# A Nanobody Facing a Tryptophan-Centred Site on a pprA-like Regulatory Subunit

A tryptophan on a strand, with acidic residues, a valine and tyrosines nearby, is the most distinctive feature of this site. It belongs to a protein phosphatase 1 regulatory subunit pprA-like protein from rosids. The binder is a nanobody. Structures and outcomes here alike come from computation; none was measured in an experiment.

Target sequence: MQGCVALEELYLSHNGITKMEGLSSLVNLRVLDVSSNKLTSVDDIANLTQLEDLWLNDNQIQSLEGFAEAVAGSREKLTTIYLENNPCAKLPNYTAILREIFPNVQQVDSSVFS

Starting nanobody: DVQLVESGGGLVQPGGSLRLSCAASESISGIRFMAWYRQGPGEQRELVAVISSIGYARYADSVKGRFTISRDNAKNMVYLLMSNLRPEDTAVYYCNRQGKGPWGQGTQVTVSS

Predicted structure:
């Protein structure tokens, strides 16, 4: 899996993953699903510019500090993010913060913007 | 653009079941995500369920354990099986490519005591 630059979709849900690694070479990824793991931070994806859908739900991400930098490559293209069921989802202005990080996002968790 | 036509809605008693269908005008086999959304009176549209091209499904917390999304790529169909329906499930239900492309007219589900 790691190092295959042609890959457009990667599904790693329910794998007990504690750290994102081996992803930086996957420059053509459009979908990344790392939901239902044990992540405490988002790593190794800042250079991914083609991501449209990012699934981070059901992890242990505590805050959105540094998150904009961690996903910087995806700022323009990301249309859908799932980050619910993480401690950071309880933050005040959580949805507003994500919409600032991803100005073209169309959906955060179950919330759809017209 | 793929046209999506929803059907199968109706009036049902609390605790009842319905199966919604979504017929696509073109092949859906290459479409990464198909989803059901709903919009209650005076409310914003919200995600109900989403299913990937390879069958991974996710659900809104409010419907987990009661609703099942499925897709049949060969028939260009997406389904939502709704069980144990509650009055708060009353809404117009829409099928969509995860918020992409045009919205159809939807199908009305009314759960009435």
């Amino acid at each position: 899996m790691q190092g295959c630059v042609a890959l457009e979709e990667l599904y790693l849900s329910h794998n007990g993953i504690t750290k994102m690694e081996g992803l930086s070479s996957l420059v053509n990824l459009r979908v990344l699903d790392v939901s239902s793991n044990k992540l405490t931070s988002v790593d190794d994806i800042a250079n991914l510019t083609q991501l449209e859908d990012l699934w981070l739900n059901d992890n242990q991400i505590q805050s959105l500090e540094g998150f904009a930098e961690a996903v910087a490559g995806s700022r323009e293209k990301l249309t859908t993010i799932y980050l619910e069921n993480n401690p950071c989802a309880k933050l005040p202005n959580y949805t507003a913060i994500l919409r600032e990080i991803f100005p073209n996002v169309q959906q955060v968790d179950s919330s759809v913007f017209s | 653009d793929v046209q999506l036509v929803e059907s199968g809605g109706g009036l049902v008693q609390p605790g009842g079941s319905l199966r919604l269908s979504c017929a696509a005008s073109e092949s859906i086999s290459g479409i990464r995500f198909m989803a059901w959304y709903r919009q209650g009176p005076g409310e914003q549209r919200e995600l109900v369920a989403v299913i990937s091209s390879i069958g991974y499904a996710r659900y809104a917390d409010s419907v987990k354990g009661r609703f099942t999304i499925s897709r049949d790529n060969a028939k260009n169909m997406v389904y939502l099986l709704m069980s144990n329906l509650r009055p708060e499930d009353t809404a117009v239900y829409y099928c969509n490519r995860q918020g992409k492309g045009p919205w159809g007219q939807g199908t009305q589900v009314t759960v009435s005591s």

Residues are numbered sequentially along each chain. The tryptophan is W55 of the target. In the starting model, the nanobody's F33 (CDR1) and V50 and R58 (both CDR2) lay against it. Binder R32 (CDR1) formed salt bridges with target E8 and E9, while binder Q98 (CDR3) hydrogen-bonded to target D53 and Y82. Framework residues Y37 and L47 reached the target's loop around Q107, S110 and V112. Each design below was compared with the template, meaning the best design so far.

## R to I at position 58

This CDR2 substitution gave a lower predicted affinity, so the template stayed as it was. The original arginine hydrogen-bonded to target S35 and lay against W55. Isoleucine kept the tryptophan contact but, having no polar group in its side chain, could not keep the hydrogen bond, which probably contributed to the loss. Binder R32 also lost its salt bridge with target E8.

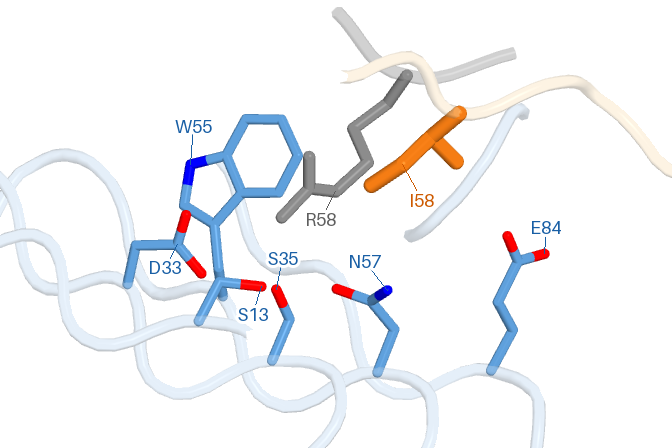
Close-up of R to I at position 58, with the old side chain in gray, the new one in orange and target residues, including S35 and W55, in blue. Throughout, dashed lines are the polar contacts of just the one model drawn; the text counts only contacts that most of the models share.

## R to K at position 32 with Y to W at position 56

With both substitutions in place, the modelled interaction was much weaker, and the template was retained. R32 had paired with target E8 and E9, and Y56 in CDR2 had rested against target Y11. The model settled on no reliable placement for either new side chain. Lysine keeps the positive charge and tryptophan keeps an aromatic ring, so the contacts do not explain the size of the drop, nor can it be assigned to one change.

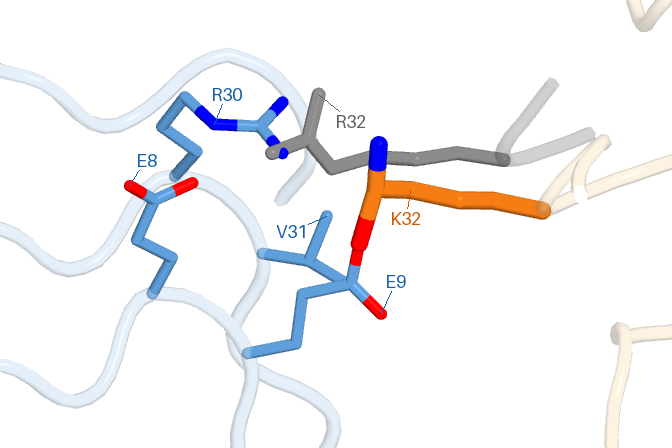
Close-up of R to K at position 32, near target residues E8, E9, R30 and V31.

## R to Y at position 58 with G to N at position 99

Predicted affinity was higher for this pair, which became the new template. Tyrosine at 58 touched target W55, N57 and Y82, a broader set than arginine had met, though the hydrogen bond to S35 was gone. In CDR3, N99 made light contact with target Q106, Q107 and V112, where glycine had only grazed Q106. An aromatic ring beside W55 and Y82 is a plausible source of the gain, but the two changes arrived together.

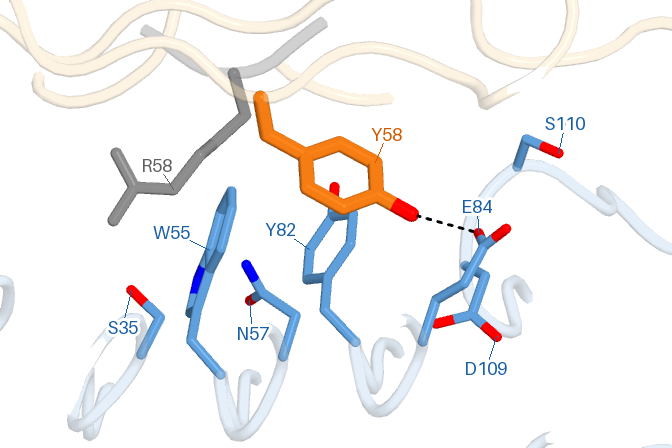
Close-up of R to Y at position 58, with target residues W55, N57 and Y82 among those drawn.

## Y to M at position 58

The modelled interaction became much weaker with methionine here, and the template did not change. Y58 had lain against target W55, N57 and Y82; M58 still met N57 and Y82 but no longer W55. Methionine is flexible and lacks an aromatic ring, which may be why it was a poor replacement beside the tryptophan.

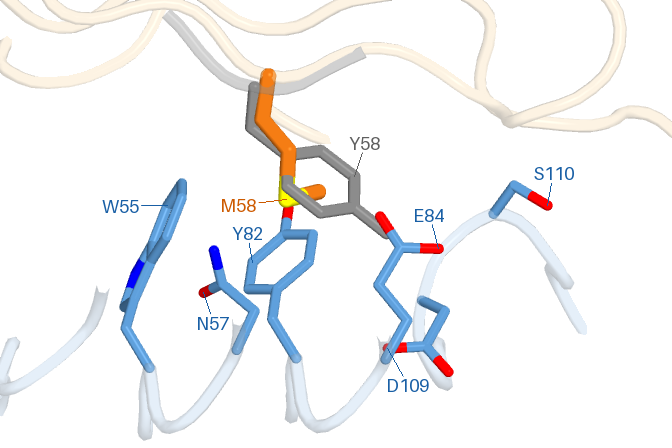
Close-up of Y to M at position 58, with target residues W55, N57 and Y82 among those drawn.

## Y to R at position 58 with Q to H at position 98

Together these substitutions lowered predicted affinity, and the template was kept. R58 touched the same three target residues as tyrosine and added a salt bridge with target E84. H98, in CDR3, kept a hydrogen bond to target Y82 but lost the one Q98 had made to target D53. That lost polar contact may have mattered, although the pair cannot be separated.

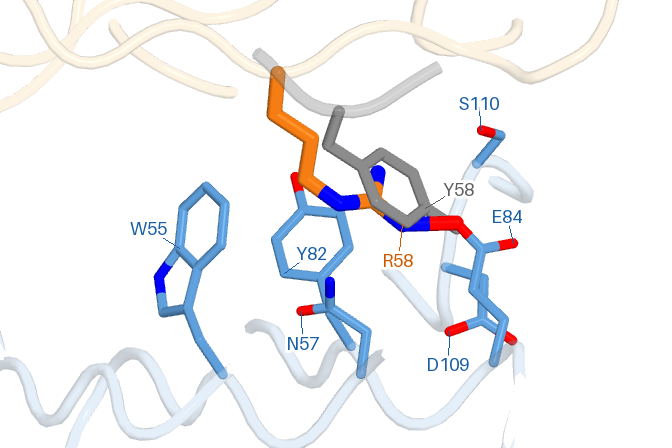
Close-up of Y to R at position 58, with target residues W55, N57, Y82 and E84 among those drawn.

## N to A at position 99

Alanine in CDR3 lowered predicted affinity, leaving the template unchanged. N99 had made light contact with target Q106, Q107 and V112; A99 still grazed the two glutamines but not the valine. Alanine also lacks asparagine's polar amide, a likely disadvantage beside glutamines, though contacts this slight explain the result only in part.

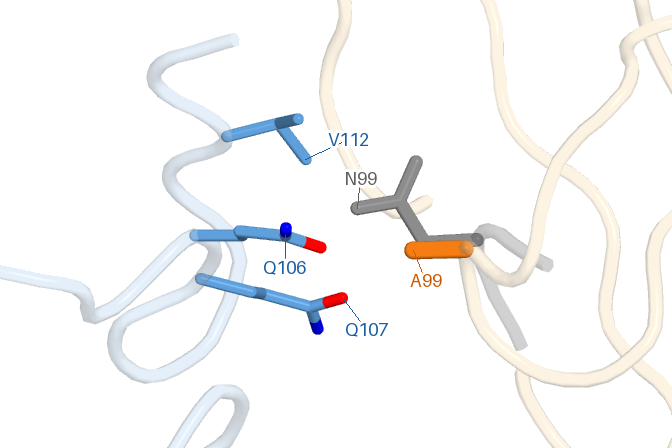
Close-up of N to A at position 99, near target residues Q106, Q107 and V112.

## S to P at position 52

Predicted affinity rose with this single CDR2 substitution, and the design became the new template. S52 had made no lasting contact with the target, whereas P52 lay against W55. Exchanging a small polar side chain for a nonpolar ring probably suited the tryptophan. Elsewhere, binder R32 and F33 gave up contacts with target Y11 and regained contacts with target V31.

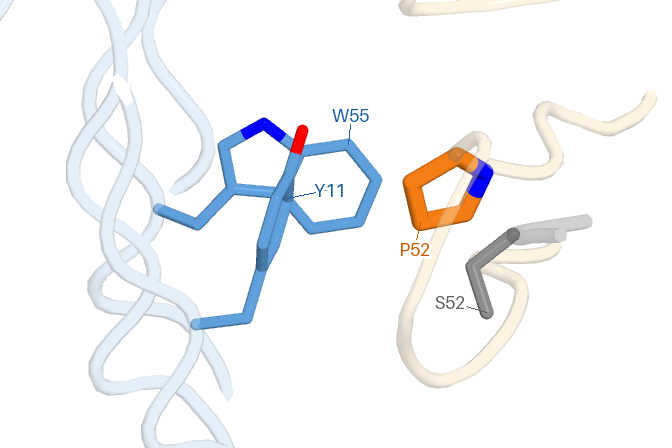
Close-up of S to P at position 52, near target residues Y11 and W55.

## R to L at position 32 with Y to F at position 58

The combination left the modelled interaction much weaker, and it was not carried forward. In the template, R32 formed salt bridges with target E9 and E52; L32 could only rest against target E9, Y11 and V31. F58 kept tyrosine's contacts with target W55, N57 and Y82 but lost its hydrogen bond to E84. Losing a positive charge in an acidic patch is a reasonable suspect, yet the phenylalanine may share the blame.

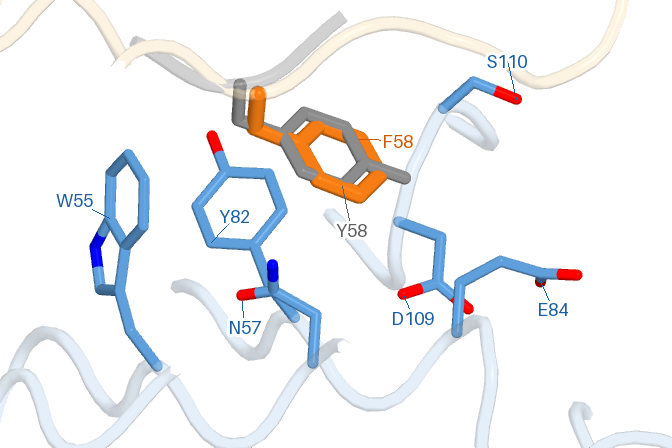
Close-up of Y to F at position 58, with target residues W55, N57, Y82 and E84 among those drawn.

## N to Y at position 99

Predicted affinity was lower with tyrosine at this CDR3 position, so the template remained. The asparagine had lightly touched target Q106, Q107 and V112, while Y99 lay more firmly against V112 alone. The contacts do not fully explain the loss; the larger ring may simply have fitted less well beside this loop.

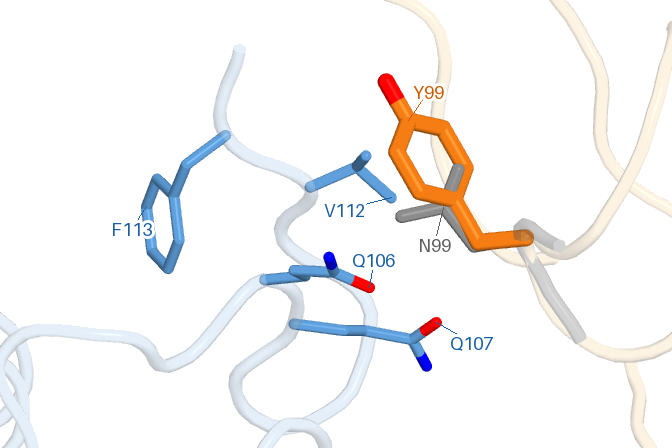
Close-up of N to Y at position 99, near target residues Q106, Q107, V112 and F113.

## Y to D at position 58

Aspartate made the modelled interaction much weaker, and the template stood. Y58 had touched target W55, N57 and Y82 and hydrogen-bonded to target E84. D58 on the binder kept W55 and hydrogen-bonded to N57, but it sat close to two target acids, D58 and E84. Repulsion between like charges probably contributed, along with the loss of the aromatic ring.

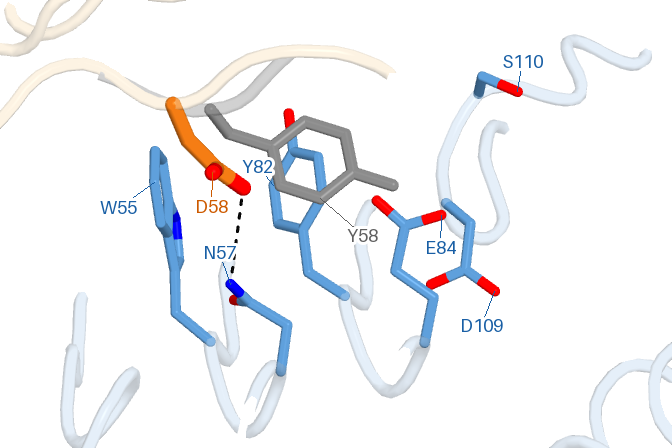
Close-up of Y to D at position 58, with target residues W55, N57, Y82 and E84 among those drawn.

## Y to V at position 58

With valine at the same position, predicted affinity was much lower, and the substitution was dropped. Of the tyrosine's contacts with target W55, N57, Y82 and E84, only the one with W55 survived. Valine is probably too small to cover this part of the site, and it has no polar group to offer E84.

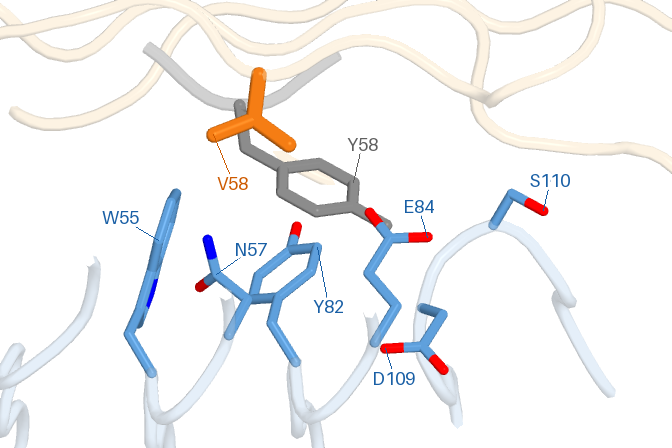
Close-up of Y to V at position 58, with target residues W55, N57, Y82 and E84 among those drawn.

## S to D at position 53

Predicted affinity was higher with aspartate at this CDR2 position, and the design became the new template. S53 had only grazed target Y11, and the binder's D53 made no lasting contact at all. Other binder residues shifted: framework K64 gained a salt bridge with target D58, D61 gained a hydrogen bond to target N85, and I54 left Y11. The new side chain's own contacts do not explain the gain, so any benefit was presumably indirect.

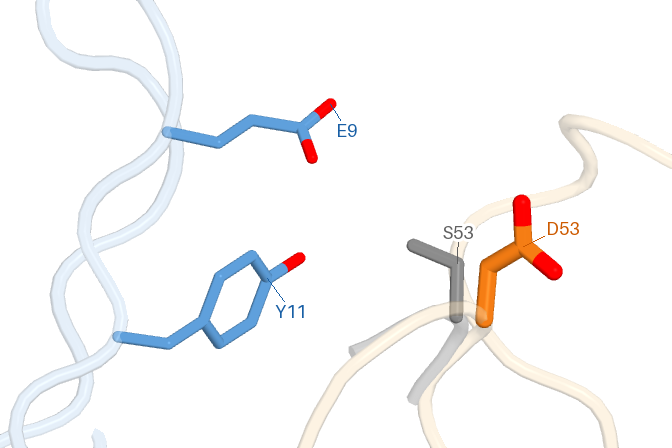
Close-up of S to D at position 53, near target residues E9 and Y11.

## R to Q at position 32 with N to G at position 99

Paired, these substitutions lowered predicted affinity, and the template was kept. R32 had formed salt bridges with target E8, E9 and E52; the uncharged Q32 rested against target Y11 instead. G99 lost the asparagine's light contacts with the loop at Q106, Q107, V112 and F113. The missing positive charge probably hurt, but the glycine's share is unknown.

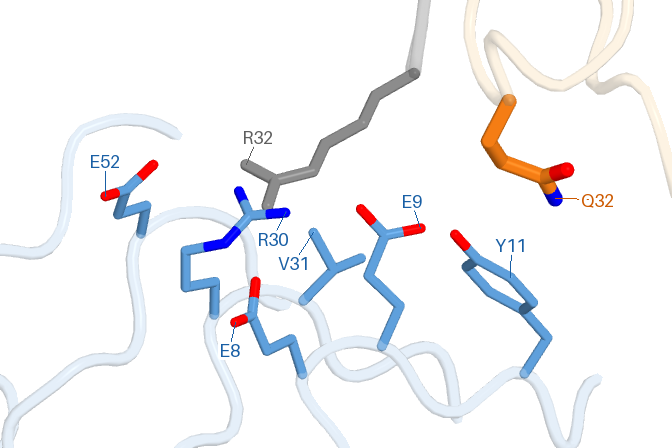
Close-up of R to Q at position 32, with target residues E8, E9, Y11 and E52 among those drawn.

## Y to N at position 56

The modelled interaction was much weaker with asparagine here, so the template stayed. In the template, Y56 lay against target H14. N56 kept that contact and even added a hydrogen bond to H14, so the local contacts do not account for the drop. Loss of the aromatic ring is one possible cause. Binder R32 also shifted away from target E9 and V31 towards Y11.

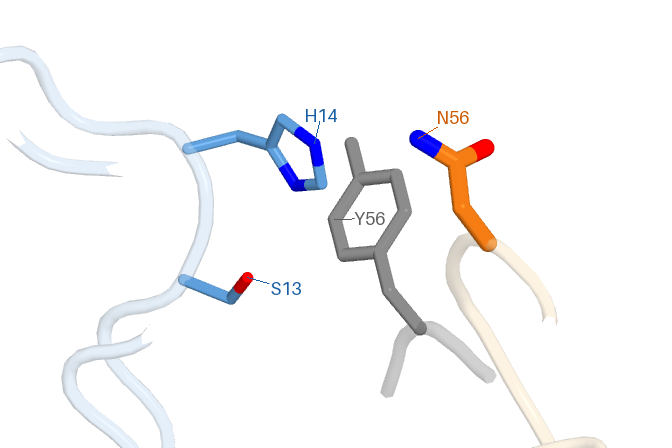
Close-up of Y to N at position 56, near target residues S13 and H14.

## Y to P at position 56

Proline also gave a much lower predicted affinity and was not adopted. P56 still touched target H14, as the tyrosine had, and R32 again moved from E9 and V31 towards Y11. Here too the ring that was lost was aromatic, which may matter, but the retained contact leaves the size of the effect largely unexplained.

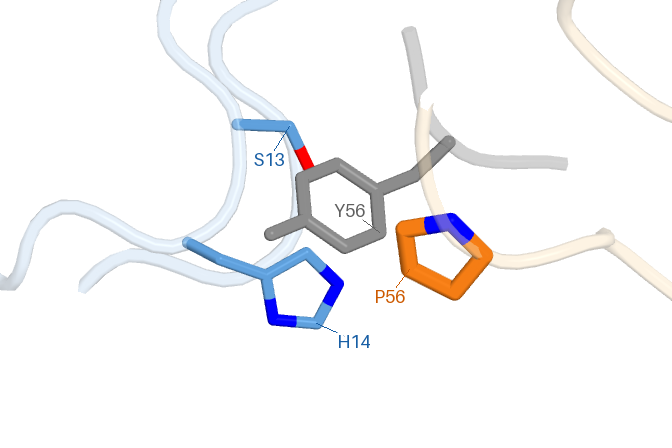
Close-up of Y to P at position 56, near target residues S13 and H14.

## Y to R at position 58 with Q to K at position 98

This pair made the modelled interaction much weaker, and the template was unchanged. Y58 had covered target W55, N57 and Y82, and Q98 had hydrogen-bonded to target D53 and Y82. Neither replacement was placed reliably by the model, so the contacts offer no explanation and the two effects cannot be separated.

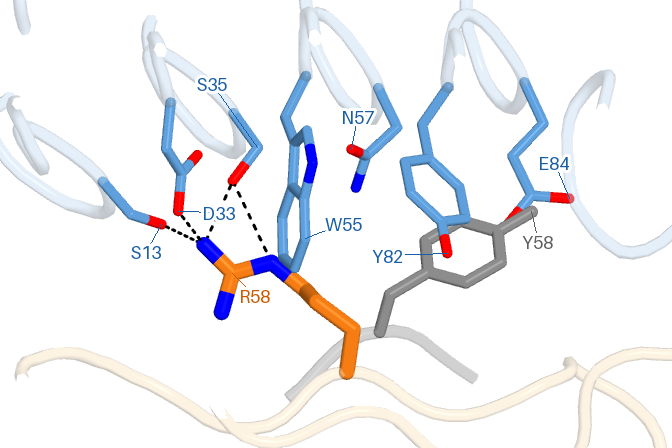
Close-up of Y to R at position 58, with target residues W55, N57, Y82 and E84 among those drawn.

## The resulting nanobody

The overall best was the design that introduced D53. It combined P52, D53, Y58 and N99, and its predicted affinity was far higher than that of the starting nanobody.

Final nanobody: DVQLVESGGGLVQPGGSLRLSCAASESISGIRFMAWYRQGPGEQRELVAVIPDIGYAYYADSVKGRFTISRDNAKNMVYLLMSNLRPEDTAVYYCNRQNKGPWGQGTQVTVSS

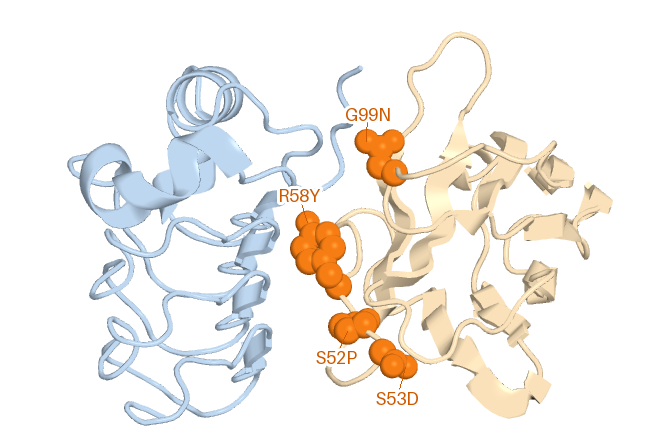
The whole final complex, with the target in pale blue, the binder in pale orange and the side chains that differ from the start as orange spheres.

## What this target wants from a binder

The predictions favor an aromatic side chain with a polar group at position 58: tyrosine there covered target W55, N57 and Y82. Methionine, valine and aspartate were each much weaker alone. Arginine and phenylalanine were tested against tyrosine only alongside other changes, so their verdicts are less certain. Proline at 52 adds a nonpolar surface against W55.

Position 32 faces target E8, E9 and E52, and arginine was the best choice seen. Lysine, leucine and glutamine all accompanied losses, but never alone. Tyrosine is favored at 56, where asparagine and proline failed even though they still touched H14.

In CDR3, glutamine at 98 serves target D53 and Y82; histidine and lysine are doubtful, having been tried only with R58. Asparagine suits 99 better than alanine or tyrosine, and probably better than glycine. Aspartate at 53 helped without touching the target, so its reason remains open. Above all, the predictions advise against placing an acid at 58, near target D58 and E84, or giving up the aromatic ring beside W55.